# Mutating a nanobody against a Mesorhizobium XRE family regulator

The starting design is a 124-residue nanobody set against the helices and N-terminal strand of its target, an XRE family transcriptional regulator from an unclassified Mesorhizobium.

Target: MQSTDIIDTVNAVLRSTRTRQRELAEFCRVTQGHVSKVLSRKVPPSAGLEADLADWLVKADSTATASGSELEEAMSRLRNAPEEHRMHILHILNNLSALV

Starting design: QVQLQESGGGLVQAGGSLRLSCAASGRSISRYTIGWFRQAPGKEREFVATVLENLGVTVYADFVKGRFTLSRDNAKNMVYLQMNSLKPEDTAVYYCGAVGRFGGGYFANKADYWGQGTQVTVSS

A model of the two together, with the target as the first chain:
Amino acid sequence: MQSTDIIDTVNAVLRSTRTRQRELAEFCRVTQGHVSKVLSRKVPPSAGLEADLADWLVKADSTATASGSELEEAMSRLRNAPEEHRMHILHILNNLSALV
Amino acid sequence: QVQLQESGGGLVQAGGSLRLSCAASGRSISRYTIGWFRQAPGKEREFVATVLENLGVTVYADFVKGRFTLSRDNAKNMVYLQMNSLKPEDTAVYYCGAVGRFGGGYFANKADYWGQGTQVTVSS
């Protein structure tokens, strides 16, 4: 597991996802010019901005495995389904599992 | 629902170390992104550290400067924050927070789960 400073991590994720700094600035509700200065280490991030950068990274991390999260959430909803639907749900799941 | 409880805070001299623990119950921590935050009186809550499991990195706030180490023990359902070289400005209540790993909320709102906090006091 790689350990990195948040500024270095944000820069790496922007590059790997081909996300423009303007999108990050909109997420953090600051100007692009301010984000640019923070990401180039010309000014330090405020506590508020650093929390927003952390949240942006969490979003980027969760979307990298959105199919896994969607499956987990779907399984939870199916587990809680009304009993009169469970046999139909089981039939659907068995048909889907045959695709693997 | 996951429930979080911090422990390990206390009074320590500048230059000292503390190990904070975040115990989770109700659900496995593998379903969540767990992060540490802190808040000093009269200041806003600020990010300290988190693990981004899917991206494979542990991320630290700029002020940490290599002094803190975050780790997990999935078998014990625990997250730890080893804090070394403590300074008086590290004095705060430390919180662990959890967000859904696969499309949950953000730390900055109340959408997911927070612990009660543990006080860390660093004397000069």

The binder's T58 and Y60 pair backbone to backbone with the target's T4 to I6 stretch, while CDR2 and CDR3 meet the helix carrying target D55, V58 and D61. Numbering runs sequentially along each chain, without an antibody scheme.

None of these binders has been made or assayed, so all structures and outcomes are computed. Each trial mutates the working design, the best one so far.

## Trial 1: L52P

Problem: L52 in CDR2 rests against target L57, V58 and D61. Is the L52P variant predicted to bind less or more avidly than the working design?

Solution: Far less avidly. No reliable pose emerges. Proline probably removes useful packing and may distort the loop.

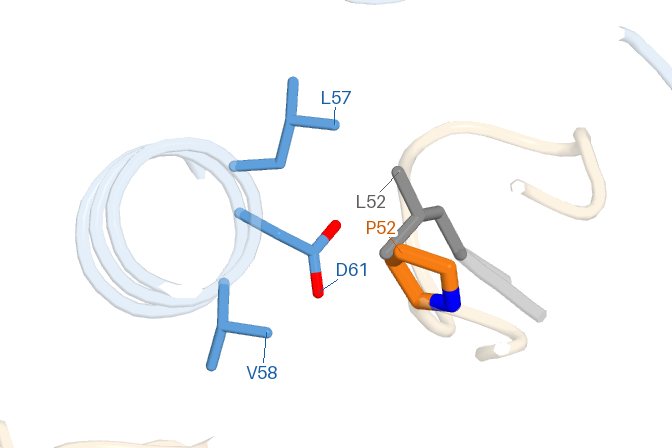
L52P beside target L57, V58 and D61, with the old side chain gray, the new one orange and target residues blue. Only one of the repeated predictions is pictured each time, with dashes for its possible hydrogen bonds; some don't hold up in repeat predictions, and the text doesn't count them.

## Trial 2: L55N and G103L

Problem: L55 in CDR2 touches target D61 and hydrogen-bonds to it through the backbone, while G103 in CDR3 grazes target S62. Is predicted binding better with L55N and G103L?

Solution: No, much worse. The binder cannot be placed with confidence, and this trial alone cannot apportion the blame.

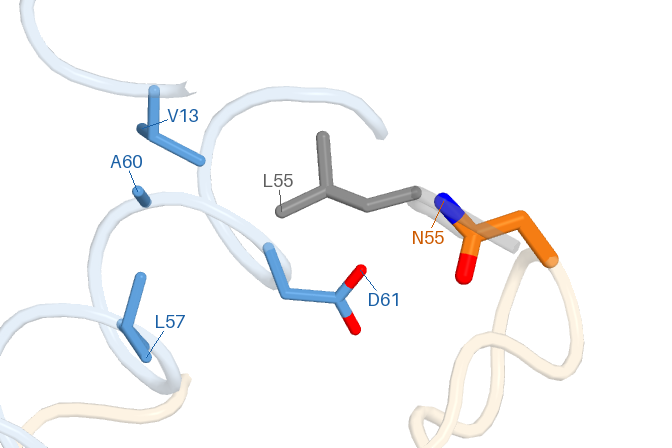
L55N with target V13, L57, A60 and D61.

## Trial 3: L52Q

Problem: L52Q puts a polar amide where the binder's leucine meets target L57, V58 and D61. Does it hurt predicted binding?

Solution: Yes, severely, and the pose is uncertain. Since flexible glutamine fails as proline does, this greasy patch seems to need leucine's shape and nonpolar surface.

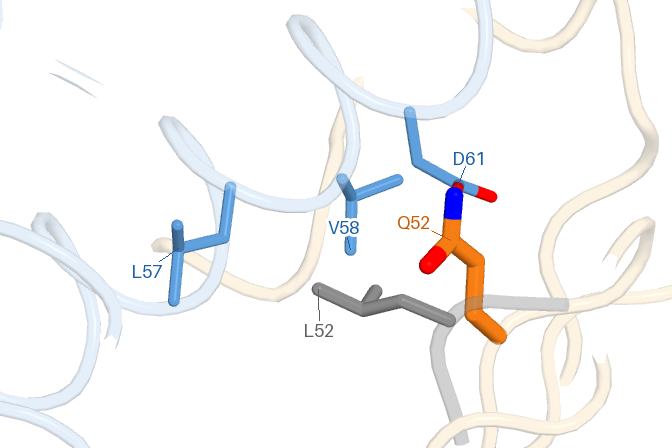
L52Q with target L57, V58 and D61.

## Trial 4: T58D and F107N

Problem: Binder T58 pairs with target T4, while F107 in CDR3 covers target V58 and bonds through its backbone to D55. With T58D and F107N, is modelled binding less or more avid?

Solution: Less avid. D58 keeps the pairing and adds target M1 and Q2, but N107 holds no lasting contact, and binder Y106 and A108 lose contacts with target D55. The CDR3 losses are the likelier cause.

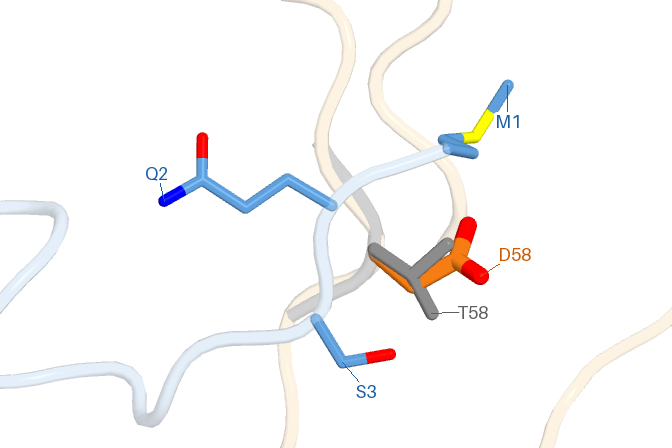
T58D with target M1, Q2 and S3.

## Trial 5: R31G

Problem: R31 in CDR1 has no stable contact with the target. Is the binder expected to bind better with R31G?

Solution: Yes, better, and R31G joins the working design. Glycine makes no stable contact either. Binder E53, T58 and D62 gain contacts with target D61, S3 and P45, respectively, while Y106 leaves target F27. These distant shifts do not clearly explain the gain.

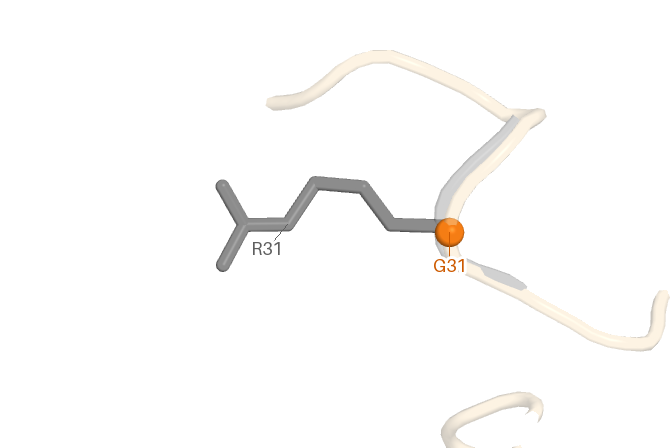
R31G, with no target residue near enough to draw.

## Trial 6: F107A

Problem: Binder F107 lays its ring on target V58 and bonds through its backbone to D55. Does F107A hurt computed binding?

Solution: Yes, it hurts. Alanine keeps the backbone bond but loses V58. Binder T33 now touches that valine, apparently without making up for the ring.

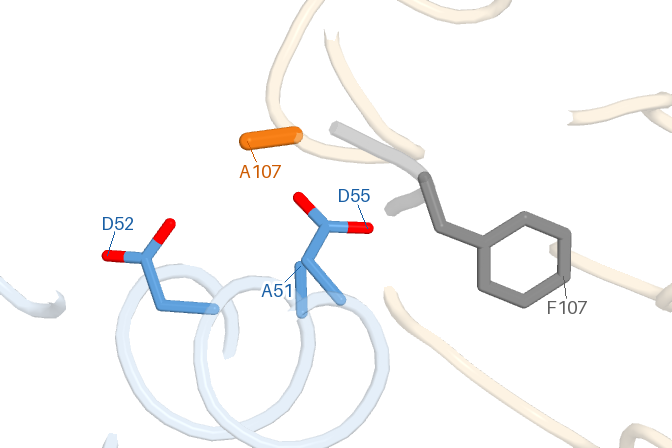
F107A with target A51, D52 and D55.

## Trial 7: F107R and N109S

Problem: In CDR3, F107 covers target V58, and N109 hydrogen-bonds to target D52 and D55. Is a variant with F107R and N109S predicted to bind less or more avidly?

Solution: Far less avidly. R107 lies against D55 without a salt bridge, and S109 keeps only a backbone bond to it. Losing nonpolar packing and hydrogen bonds together may explain the drop.

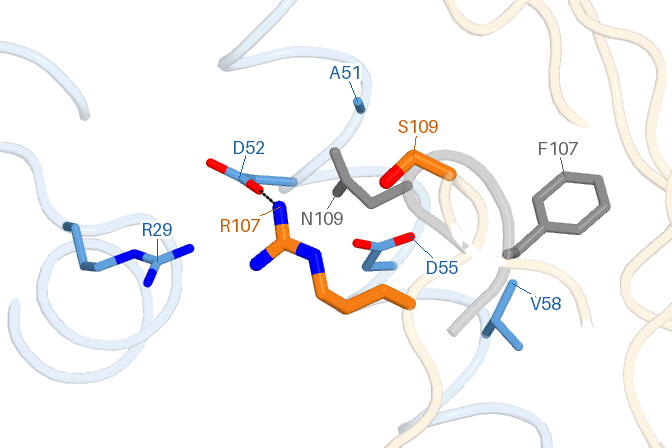
F107R and N109S with target R29, A51, D52, D55 and V58.

## Trial 8: F107R

Problem: F107R alone swaps the ring on target V58 for a positive side chain. Is modelled binding better?

Solution: No, worse. R107 forms a salt bridge with target D52 but leaves V58, apparently a poor trade. The milder loss suggests that N109S adds to the harm in trial 7.

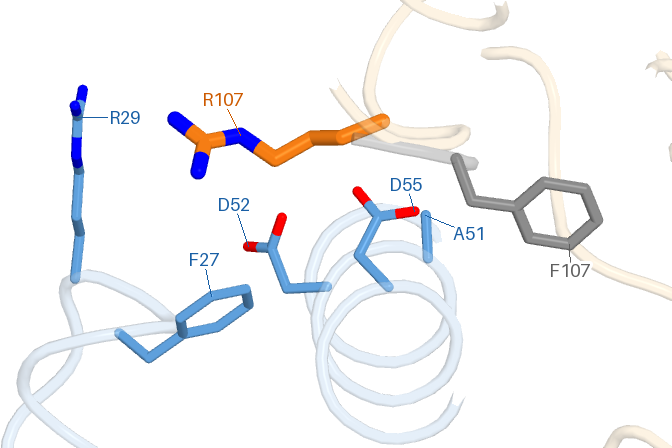
F107R with target F27, R29, A51, D52 and D55.

## Trial 9: V57F and N109S

Problem: V57 in CDR2 touches target Q2 and T4, and binder N109 bonds to target D52 and D55. Do V57F and N109S hurt predicted binding?

Solution: No, they help, and both enter the working design. F57 also reaches target T9, A12 and V13, binder L55 gains target V13 and A60, and S109 bonds only to D55. The broader nonpolar contact probably drives the gain, though V57F is not tried alone.

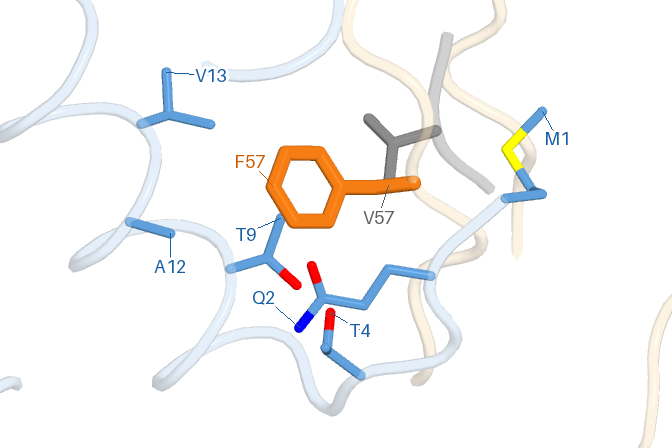
V57F with target M1, Q2, T4, T9, A12 and V13.

## Trial 10: L55Q and F57P

Problem: Binder L55 sits among target V13, A60, D61 and A64, while F57 spans target Q2, T4, T9, A12 and V13. With L55Q and F57P, is computed binding less or more avid?

Solution: Far less avid. No dependable pose is found, plausibly because two neighbouring hydrophobic anchors vanish at once.

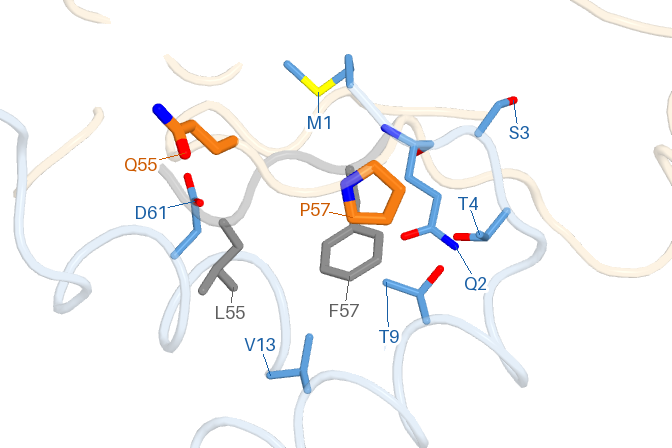
L55Q and F57P with target M1, Q2, S3, T4, T9, V13 and D61.

## Trial 11: F57P and F107Y

Problem: Binder F57 bridges the target's strand and first helix, and F107 meets target D55 and V58. Is predicted binding better with F57P and F107Y?

Solution: No, much worse. Y107 preserves the old contacts, but P57 touches only target Q2, and binder G56 loses its backbone pairing with Q2. That points to proline as the likely cause.

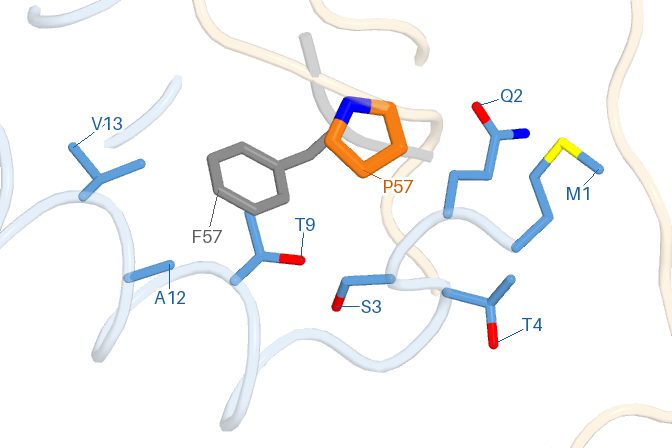
F57P with target M1, Q2, S3, T4, T9, A12 and V13.

## Trial 12: L55N

Problem: Binder L55 nestles against target V13, A60, D61 and A64. Does L55N alone hurt modelled binding?

Solution: Yes, badly. Asparagine adds a hydrogen bond to D61 but gives up leucine's packing. As the two are similar in size, nonpolar character is probably what matters here.

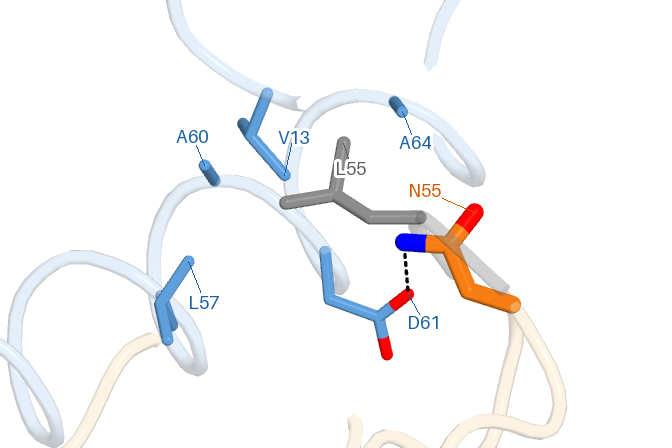
L55N with target V13, L57, A60, D61 and A64.

## Trial 13: F102V

Problem: F102 in CDR3 only brushes target S62. Is the F102V variant expected to bind less or more avidly?

Solution: About equally avidly, so the working design stands. V102 has no persistent contact, and a salt bridge from binder R101 to target E70 disappears. Neither ring nor bridge seems to contribute much.

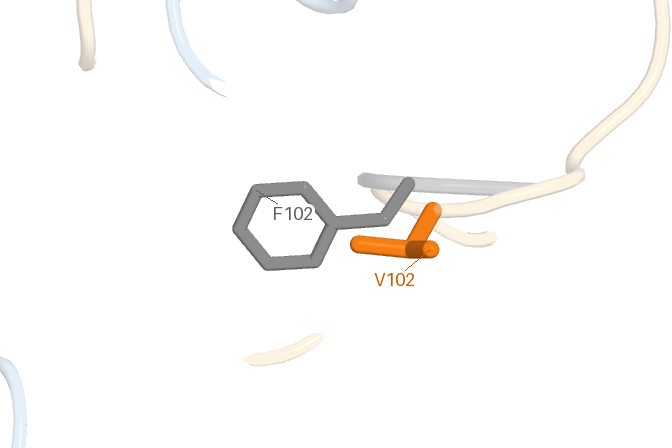
F102V, with no target residue near enough to draw.

## Trial 14: L55N and F107I

Problem: Binder L55 contacts target V13, A60, D61 and A64, and F107 covers target V58. Is computed binding better with L55N and F107I?

Solution: No, much worse, with no trustworthy pose. L55N alone causes a large loss, so little can be learned about isoleucine.

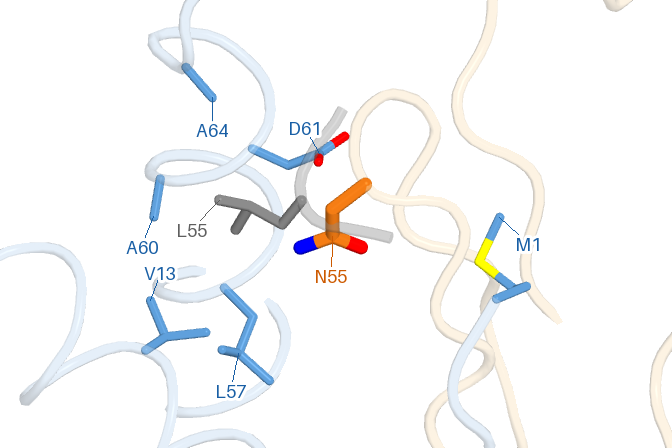
L55N with target M1, V13, L57, A60, D61 and A64.

## Trial 15: F102T and S109Y

Problem: Binder F102 skims target S62, and S109 hydrogen-bonds to target D55. Do F102T and S109Y hurt predicted binding?

Solution: No, it is essentially unchanged, and neither is kept. T102 makes no lasting contact, and Y109 only grazes target R29 and D52. The serine's hydrogen bond appears dispensable here.

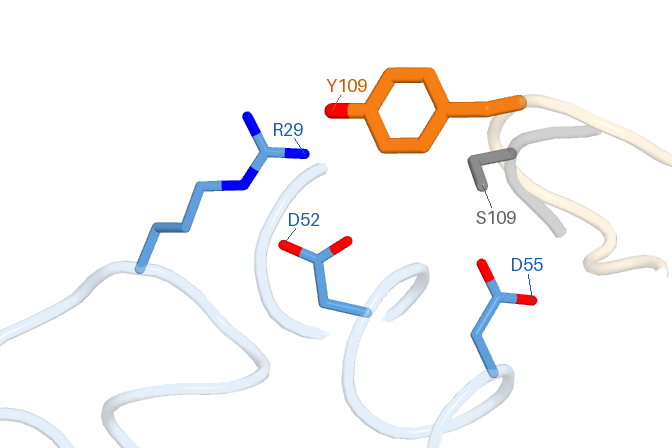
S109Y with target R29, D52 and D55.

## Trial 16: F107R and A108L

Problem: Binder F107 touches target V58, A108 touches target A51, and both backbones bond to target D55. With F107R and A108L, is modelled binding less or more avid?

Solution: More avid, and both join the working design. R107 lies against target F27 and forms salt bridges with D52 and D55, while binder L108 and Y106 cover V58. F107R alone hurts in an earlier design, so leucine plausibly takes over the ring's nonpolar role.

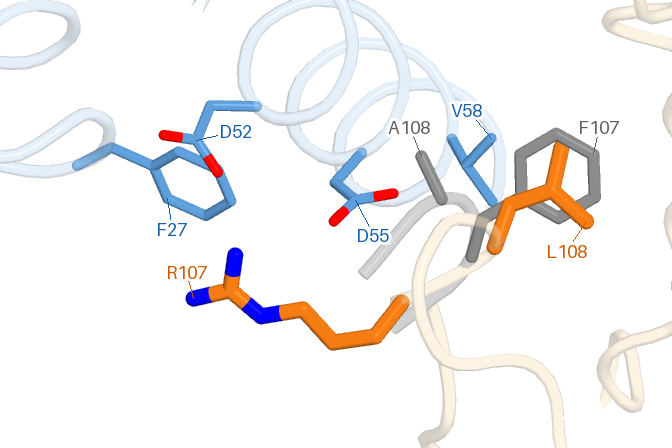
F107R and A108L with target F27, D52, D55 and V58.

## Trial 17: T58L and R107E

Problem: Binder T58 pairs with target Q2 and T4, and R107 forms salt bridges with target D52 and D55. Is predicted binding better with T58L and R107E?

Solution: No, about the same, and neither is kept. L58 retains the pairing and adds target M1, while E107 loses the bridges and puts a like charge near D55. Either the bridges matter little with L108 present, or the new packing offsets their loss.

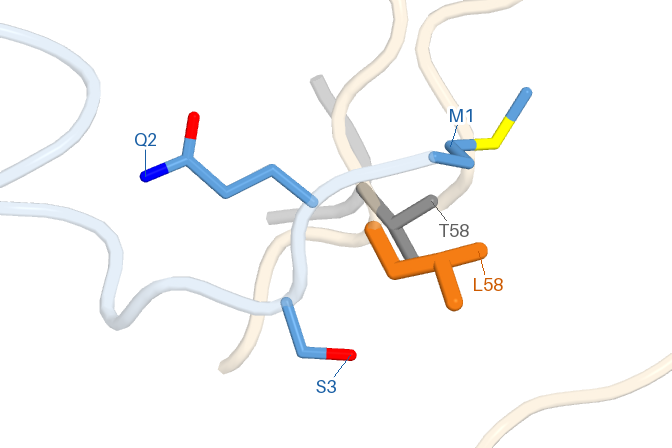
T58L with target M1, Q2 and S3.

## The resulting design and what the target wants

The best design comes from trial 16 and carries R31G, V57F, F107R, A108L and N109S. It is predicted to bind far better than the start, with a confidently modelled interface.

Final design: QVQLQESGGGLVQAGGSLRLSCAASGRSISGYTIGWFRQAPGKEREFVATVLENLGFTVYADFVKGRFTLSRDNAKNMVYLQMNSLKPEDTAVYYCGAVGRFGGGYRLSKADYWGQGTQVTVSS

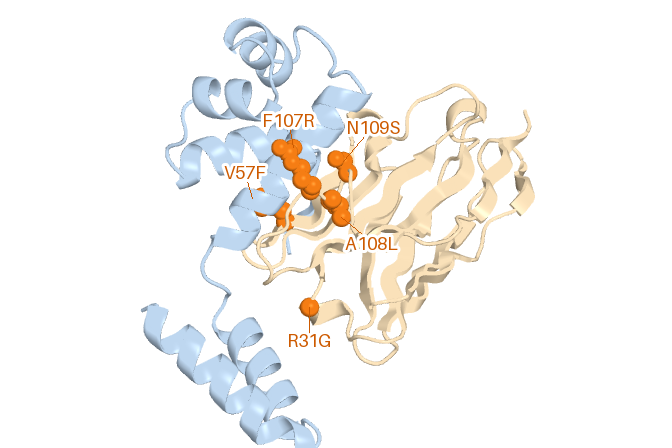
The final complex, with the target pale blue, the binder pale orange and side chains that differ from the start as orange spheres.

The predictions favor a hydrophobic CDR2: leucine at binder position 52 against target L57 and V58, leucine at 55 against target V13 and A60, and phenylalanine at 57 reaching from the target's strand to T9. Binder G56, T58 and Y60 supply backbone pairing along the target's N-terminus.

In CDR3, they favor a large nonpolar side chain on target V58, from either position 107 or 108, together with backbone bonds to target D55. Arginine at 107 is favored only alongside L108. Position 102 appears tolerant, and glycine at 31 helps for unclear reasons.

They disfavor polar side chains at binder positions 52 and 55, proline at 52 and probably 57, and giving up nonpolar packing merely to gain a hydrogen bond or salt bridge.